# Redesigning a nanobody against a Methylophilus protein

The target is a beta-lactamase hydrolase domain-containing protein from Methylophilus.

Target sequence: MNLKQIDQHYSISDQLTPEDLNALAAQGTTLVVNFRPDGEGGESQPVSQALASQAAALGIAYAYIPVVPNQISTEHVAQLQTLLISHPGPVVGFCRTGNRANQVYQLALQSPAVAAQSKPACCGGSAETKEGLLDKVKGWFKE

Starting nanobody, numbered sequentially along the chain: QVQLQESGGGLVQAGGSLRLSCAASGGIFRFDIYGWYRQAPGKEREFVAAIDNRVQTKYADSVKGRFTISRDNAKNTVYLQMNSLKPEDTAVYYCASVLMSYWGQGTQVTVSS

Predicted structure:
């Protein structure tokens, strides 16, 4: 496992094994994101389901966002941003080398915050409440 | 758990300057929207300035041209540079994490005539 910390929230790694997840759990990792399509590295590559099962056993959330090299989409970026916003603890993204995991992250940093749309259409709070003051600001930074 | 620590408040004469700091931890700092708000005694809490993850900014009309919000992503810190301060700027100033719905404890700013 070649783990590289990007910031206080996100780290990247090359291909993870089920044993690597034990180490990440001990380090307080809350979410692992797999960007590597199953089958890309042949039989030596752990399948996503096996990593998901080990993560579940360790209490680590797991997401599978397969990205073919050089084919990062706006949907991939939005998926990662949504996951990072819902998981404020340490997160590890991985692929074969960590490059895709870093590229998706850098694009997510440049995108508008997605969570501004998390509440229903109901505007229950007034602009004068603490909640209304925050909700108004969310609306100002939407695309 | 998001934590916000404001600092830099104090007493200043009209026309002076102060810089408020908000150190953030335990949150989604690189993606969050941060705001500065203020509340004078007997008044409603009001918006002052906000900054998003792309460093886009918004200001209340009463502070435009005098106040500047900024962020240092390496230090997980948001700043409010307050220039040309007026007695009506006297208030408790609150930092807020907009996406995590969390408020700091506030720092007092008092502008004397």
């Amino acid at each position: 496992m070649n783990l590289k910390q990007i910031d206080q929230h996100y780290s990247i790694s090359d291909q993870l094994t089920p044993e690597d997840l034990n180490a990440l759990a001990a380090q307080g990792t809350t979410l692992v994101v797999n960007f590597r399509p199953d089958g890309e590295g042949g039989e030596s590559q752990p399948v996503s389901q096996a990593l998901a099962s080990q993560a579940a056993a360790l209490g680590i959330a797991y997401a599978y966002i397969p990205v073919v090299p050089n084919q990062i989409s706006t949907e991939h970026v939005a998926q990662l941003q949504t996951l990072l916003i819902s998981h404020p603890g340490p997160v590890v993204g991985f692929c074969r080398t960590g490059n895709r995991a870093n590229q998706v992250y850098q694009l997510a940093l440049q995108s508008p915050a997605v969570a501004a749309q998390s509440k229903p259409a109901c505007c229950g709070g007034s602009a004068e409440t603490k909640e209304g003051l925050l909700d108004k600001v969310k609306g100002w930074f939407k695309e | 758990q998001v934590q916000l620590q404001e600092s830099g408040g104090g007493l200043v004469q009209a026309g002076g300057s102060l810089r408020l700091s908000c150190a953030a931890s335990g949150g989604i700092f690189r993606f969050d929207i941060y705001g500065w708000y203020r509340q004078a005694p007997g008044k409603e809490r009001e918006f002052v300035a906000a900054i998003d993850n792309r460093v886009q900014t918004k200001y209340a009309d009463s502070v435009k041209g005098r106040f500047t919000i900024s962020r240092d992503n390496a230090k997980n810190t948001v700043y409010l540079q307050m220039n040309s301060l007026k007695p009506e700027d006297t208030a408790v100033y609150y930092c807020a994490s907009v996406l995590m719905s969390y408020w700091g404890q506030g720092t007092q700013v008092t502008v004397s005539s």

Nothing here is measured in the lab: the structures and the effect of every replacement are computed predictions.

## 1. Candidate I28K

Once I28K is introduced in CDR1, the nanobody is predicted to become a far weaker binder. Its Ile28 rests against target His9, Ile85 and Pro88. Lysine keeps those neighbours and adds hydrogen bonds to the target backbone at His87, Pro88 and Gly89, while framework Asn76 loses its bond to target Gln8. The new bonds probably cannot repay the cost of bringing a charge into this largely nonpolar patch.

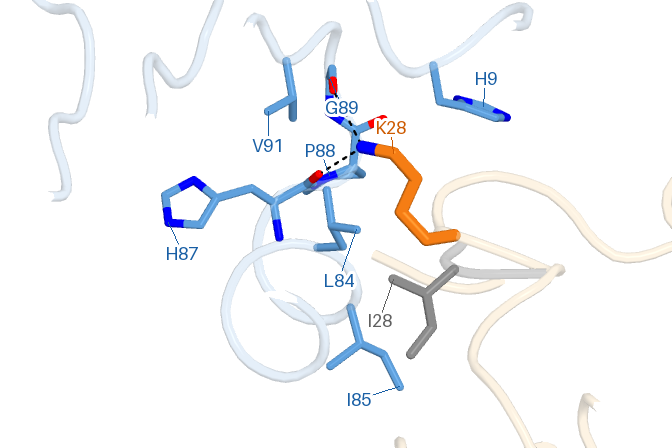
I28K, with the old side chain gray, the new one orange, and target residues including His9, Ile85 and Pro88 blue. The close-ups each come from a single predicted structure, whose polar contacts are dashed; the discussion ignores those that don't recur across predictions.

## 2. Candidate G27P, R54K, A96G

With G27P, R54K and A96G, the modelled association seems to deteriorate sharply. In the starting nanobody, Arg54 of CDR2 lies along target Gln110, Ser111 and Pro112, whereas Gly27 in CDR1 and Ala96 in CDR3 only graze the target. The candidate cannot be placed reliably, so contacts cannot tell us which replacement is responsible.

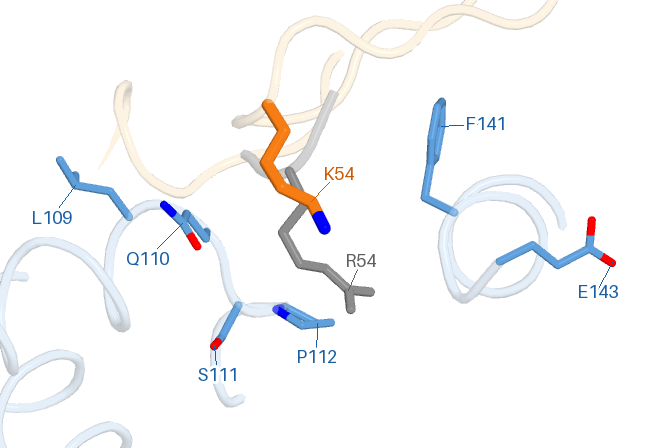
R54K beside target Gln110, Ser111 and Pro112.

## 3. Candidate R54N

If the nanobody receives R54N alone, it is expected to bind much less strongly. No dependable binding geometry emerges. Asparagine may be a poor substitute for the aliphatic stem of arginine against target Gln110 to Pro112, but that is an inference from the old contacts only.

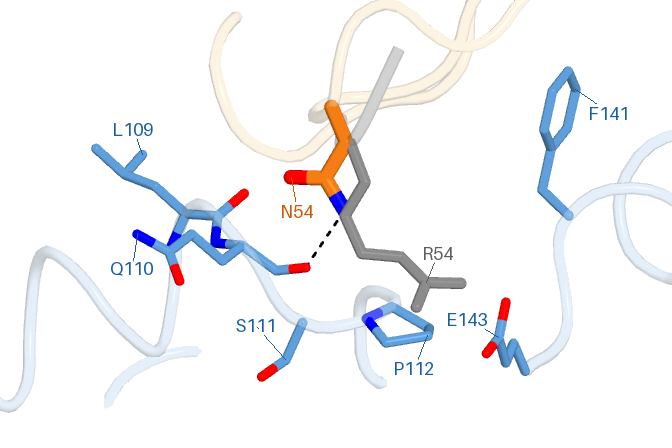
R54N next to the target stretch from Leu109 to Pro112.

## 4. Candidate V98W

Once V98W enters CDR3, predicted binding becomes far weaker. Binder Val98 sits against Leu134, Val137 and Lys138 in the target's C-terminal helical region. Tryptophan retains these partners and hydrogen-bonds to the Leu134 backbone, but binder Phe47 loses target Val137 and binder Leu99 loses target Lys138. The broad indole may fit only at its neighbours' expense.

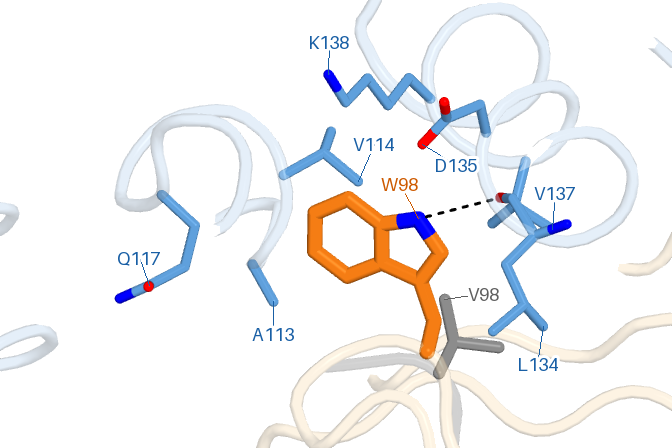
V98W among target Leu134, Val137 and Lys138.

## 5. Candidate F31L, R54T, V98Y

With F31L, R54T and V98Y, the computed association seems to improve, and this candidate becomes the current lead. In CDR1, Leu31 keeps target Leu84 and Leu109 but gives up the phenylalanine's reach to Gln81, Tyr105 and Ala108. Binder Thr54, whose methyl group offers a little nonpolar surface, still meets target Gln110 and Pro112. Binder Tyr98 holds target Val137 and trades Leu134 and Lys138 for Leu133 and Trp140, suitable company for an aromatic ring.

Elsewhere, the backbone of binder Gly27 gains a hydrogen bond to target His9 and binder Ala50 reaches Trp140, while framework Tyr37 lets go of Leu133. The replacements arrive together, so none can claim the gain alone.

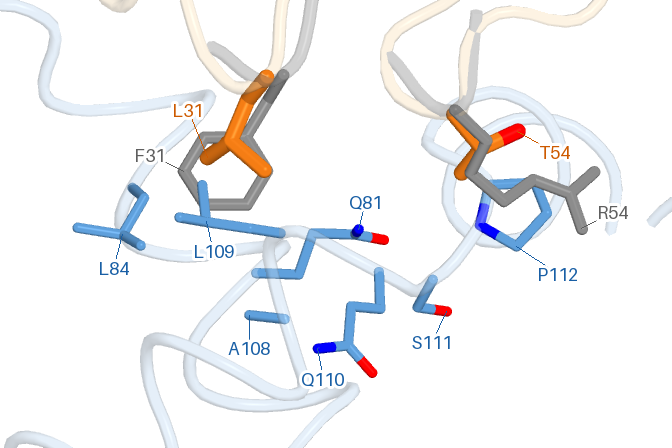
F31L and R54T, with target Leu84, Leu109, Gln110 and Pro112.

## 6. Candidate G27N, I28S, Q56R

If the current lead is given G27N, I28S and Q56R, it is predicted to bind far less strongly. Binder Asn27 adds a hydrogen bond to the backbone of target Pro88, but Ser28 reaches only Pro88, where isoleucine also covers Leu84 and Ile85. In CDR2, Arg56 bonds to the backbone of target Phe141 instead of Lys142. Lost hydrophobic cover at position 28 is a plausible cause, though it is not isolated here.

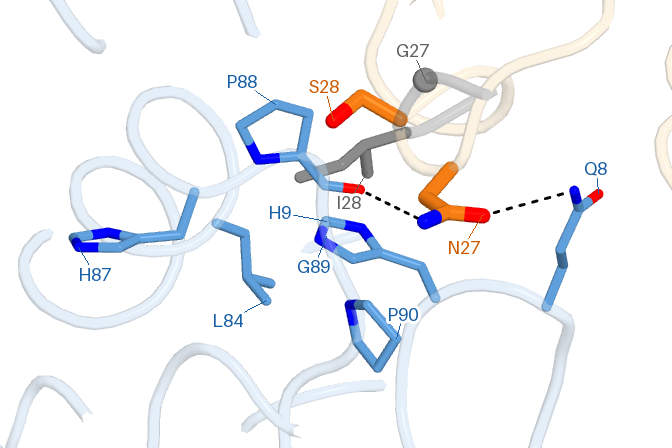
G27N and I28S near target Gln8, His9, Leu84 and Pro88.

## 7. Candidate G26D

Once G26D is introduced in CDR1, the nanobody becomes a tighter binder in the prediction, and Asp26 joins the current lead. Gly26 only brushes target His9 and Pro88, and aspartate merely skims Pro88, so direct contacts do not explain the gain. Binder Leu31 picks up target Ile85 and binder Ala50 picks up Phe141, while Gln56 loses some contact with target Lys142. The nanobody may be settling a little differently.

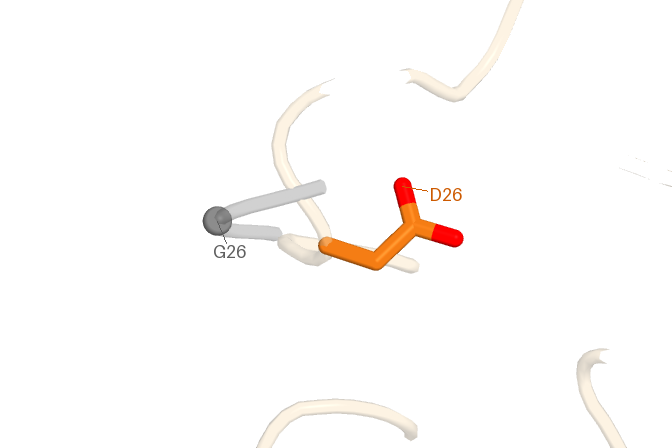
G26D, with the old binder laid onto the new pose and no target residue near enough to draw.

## 8. Candidate L31Y

With L31Y, the predicted association seems to deteriorate severely. Binder Leu31 nestles among target Leu84, Ile85 and Leu109, and the tyrosine version finds no trustworthy placement. Since phenylalanine occupies this site in the starting design, ring size alone is an unlikely explanation. The hydroxyl may be hard to bury among these aliphatic side chains.

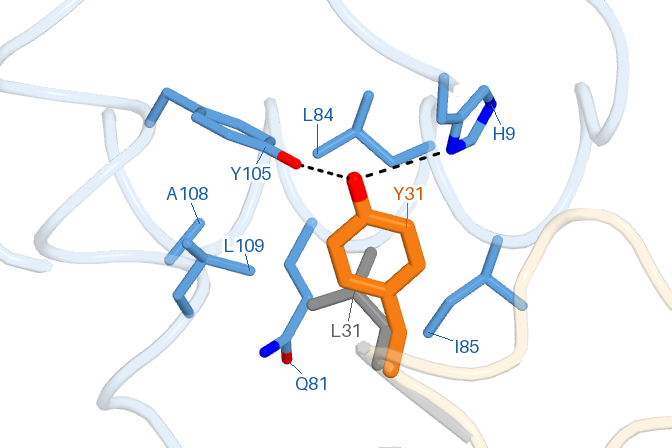
L31Y facing target Leu84, Ile85, Tyr105 and Leu109.

## 9. Candidate L31I, D52E, K58Y

If L31I, D52E and K58Y are made together, the nanobody is expected to bind much less strongly. Binder Ile31 loses target Leu109. In CDR2, Glu52 leaves target Phe141, and Tyr58 meets Leu133 and Leu134 in place of the lysine's Trp140 and Phe141. The whole nanobody shifts, and its Phe47 and Ala50 also lose Trp140. A disturbed grip on that aromatic pair may account for the decline, whichever replacement triggers it.

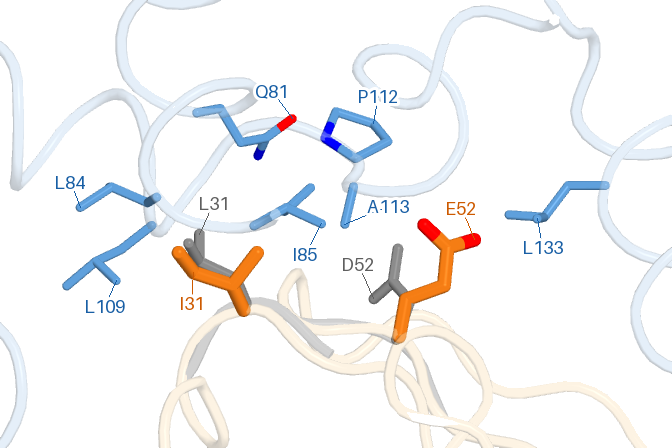
L31I and D52E, with target Leu84, Ile85, Leu109 and Pro112.

## 10. Candidate R30H, I33F, N53V

Once R30H, I33F and N53V are introduced, modelled binding becomes far weaker. In the current lead, Arg30 forms a salt bridge with target Asp7, Ile33 touches target Val114, Val137 and Phe141, and Asn53 hydrogen-bonds to the target backbone at Leu109, Ser111 and Ala113. Histidine is mostly neutral, phenylalanine needs more room, and a valine side chain cannot hydrogen-bond. Any of these could matter, but the new complex is too uncertain to say.

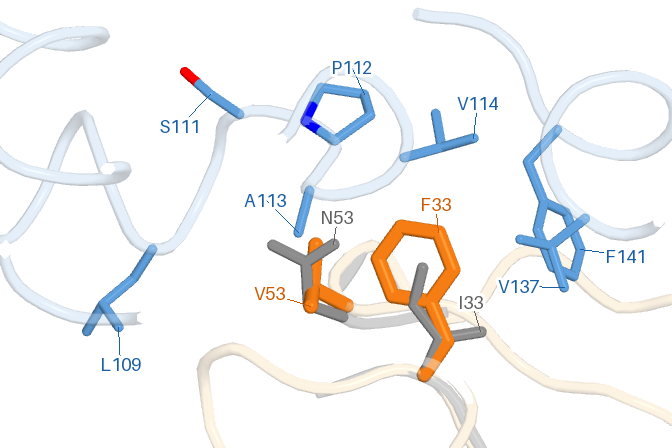
I33F and N53V laid onto the earlier design's pose, near target Ser111, Ala113, Val114 and Phe141.

## 11. Candidate R30E

With R30E alone, the computed association seems to deteriorate greatly. This CDR1 arginine pairs with target Asp7 and leans on Leu109. Glutamate yields no well-defined complex, but in the old arrangement it would set one carboxylate near another, presumably turning attraction into repulsion.

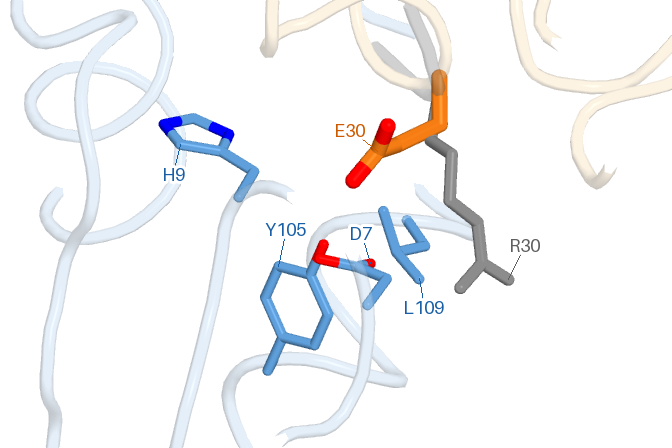
R30E laid onto the earlier design's pose, beside target Asp7, His9, Tyr105 and Leu109.

## 12. Candidate D52N, T54W, M100S

If the current lead takes D52N, T54W and M100S, it is predicted to bind far less strongly. Binder Asn52 stays on target Phe141, but Trp54 retains only Gln110 of the stretch from Gln110 to Pro112 that threonine covers. In CDR3, Ser100 drops the methionine's marginal contact with target Pro88. Hydrogen bonds from binder Gln56 to target Lys142 and binder Asn76 to target Gln8 also disappear, suggesting a poorer fit at several points.

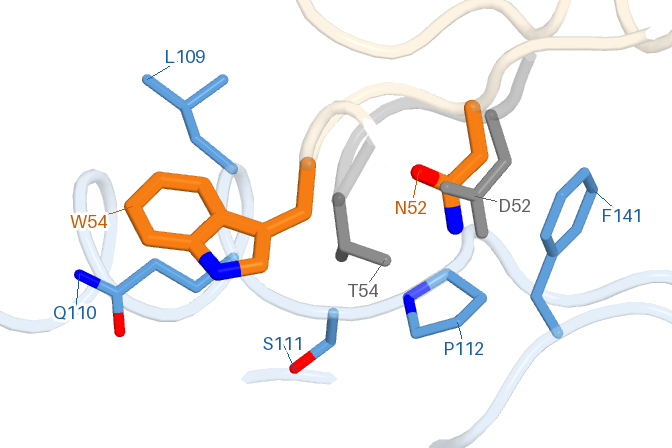
T54W and D52N near target Gln110, Pro112 and Phe141.

## 13. Candidate D52I, Q56M, T57L

Once D52I, Q56M and T57L are placed in CDR2, the nanobody is expected to become a much weaker binder. Its Asp52 and Gln56 lie against target Phe141, Gln56 also bonds to the Lys142 backbone, and Thr57 is peripheral. Greasier side chains might look well suited to a phenylalanine, yet no convincing complex results. The polar groups may help to shape or position the loop.

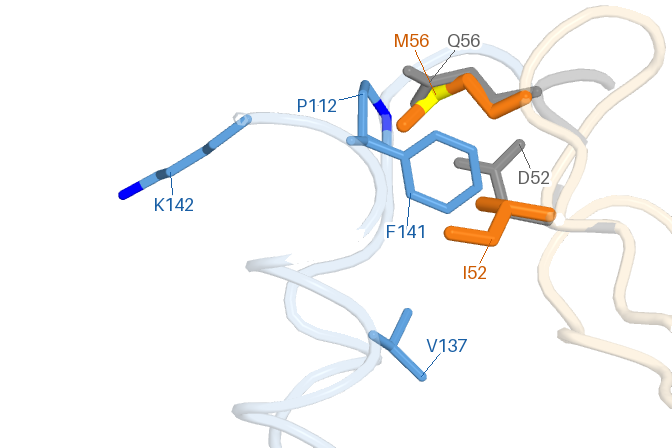
D52I and Q56M around target Phe141 and Lys142.

## 14. Candidate S101D

With S101D in CDR3, the predicted association seems to hold, and the current lead keeps its serine. Ser101 touches target Lys130, but aspartate forms no salt bridge there; it contacts target Leu133 and hydrogen-bonds to its backbone. Binder Tyr98 gains target Leu134 and Gln56 gains packing against Lys142, while binder Ile33 and Ala50 lose Val137 and Phe141, respectively. The gains and losses appear to cancel.

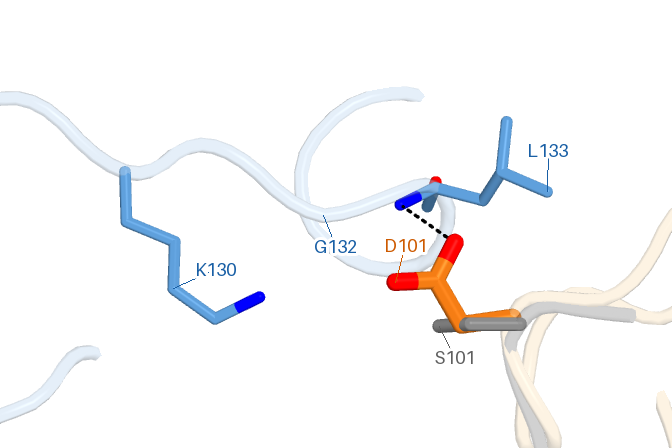
S101D beside target Lys130, Gly132 and Leu133.

## 15. Candidate D52V

If D52V is the only replacement, the nanobody is predicted to bind far less strongly. Binder Asp52 abuts target Phe141, and with valine the complex cannot be modelled reliably. That contact does not explain why aspartate should matter. Its carboxylate may organize CDR2, which would fit the poor showing of the candidates carrying glutamate, asparagine or isoleucine here.

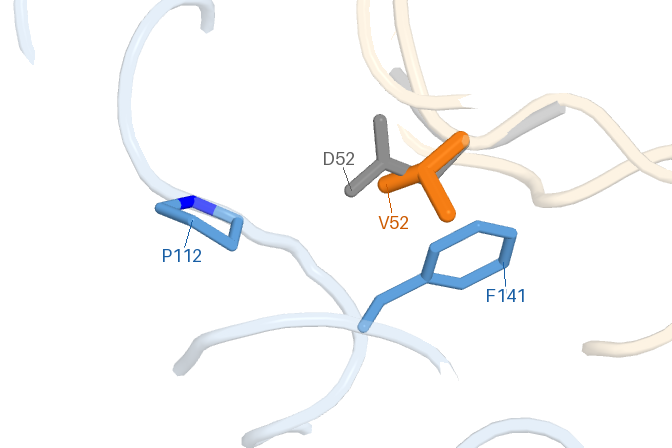
D52V laid onto the earlier design's pose, with target Pro112 and Phe141.

## 16. Candidate D52F, N53S, Y98M

Once D52F, N53S and Y98M are introduced, computed binding becomes far weaker. Binder Asp52 is again removed, Ser53 may be too short for the asparagine's bonds to the target backbone, and Met98 lacks the ring that lies against target Leu133, Val137 and Trp140. With no credible structure for this candidate, these possibilities remain untested.

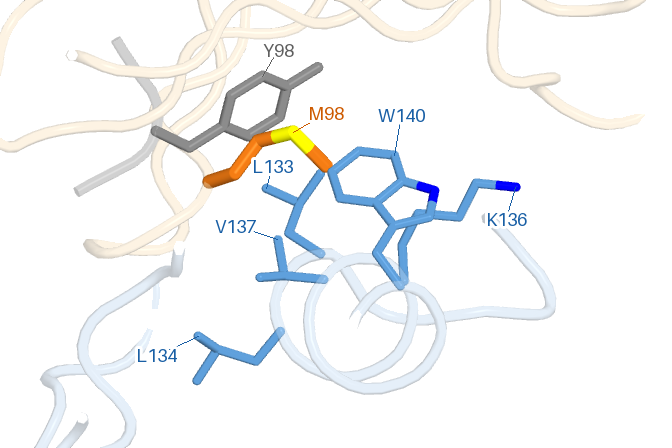
Y98M near target Leu133, Val137 and Trp140.

## The final design and what the target wants

The best design is candidate 7, which carries G26D, F31L, R54T and V98Y and is predicted to bind far better than the starting nanobody, through a confidently modelled interface.

Final sequence: QVQLQESGGGLVQAGGSLRLSCAASDGIFRLDIYGWYRQAPGKEREFVAAIDNTVQTKYADSVKGRFTISRDNAKNTVYLQMNSLKPEDTAVYYCASYLMSYWGQGTQVTVSS

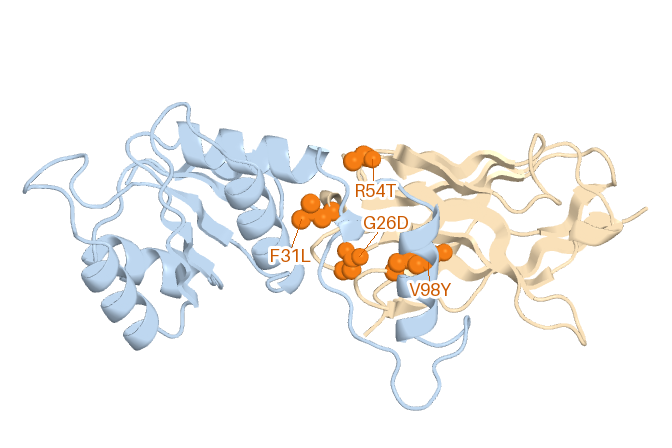
The whole final complex, with the target pale blue, the binder pale orange, and the side chains from G26D, F31L, R54T and V98Y as orange spheres.

In CDR1, the predictions favor nonpolar side chains, Ile28 and Leu31, over the target patch of Leu84, Ile85, Pro88 and Leu109, with a positive Arg30 facing target Asp7. They also favor aspartate at binder position 26, for reasons the contacts leave open.

In CDR2, they favor keeping Asn53 to hydrogen-bond with the target backbone between Leu109 and Ala113, with a compact Thr54 alongside. Target Trp140 and Phe141 are covered by binder Ile33, Phe47, Ala50, Asp52, Gln56 and Lys58, while the aromatic Tyr98 of CDR3 lies on the helix bearing Leu133, Val137 and Trp140. The benefit of Leu31, Thr54 and Tyr98 is supported only as a set.

The clearest things to avoid in the binder are lysine at 28, glutamate at 30, tyrosine at 31, valine at 52, asparagine at 54 and tryptophan at 98. Overall, the predictions favor preserving snug nonpolar packing and the existing polar anchors over adding bulk or extra hydrogen bonds.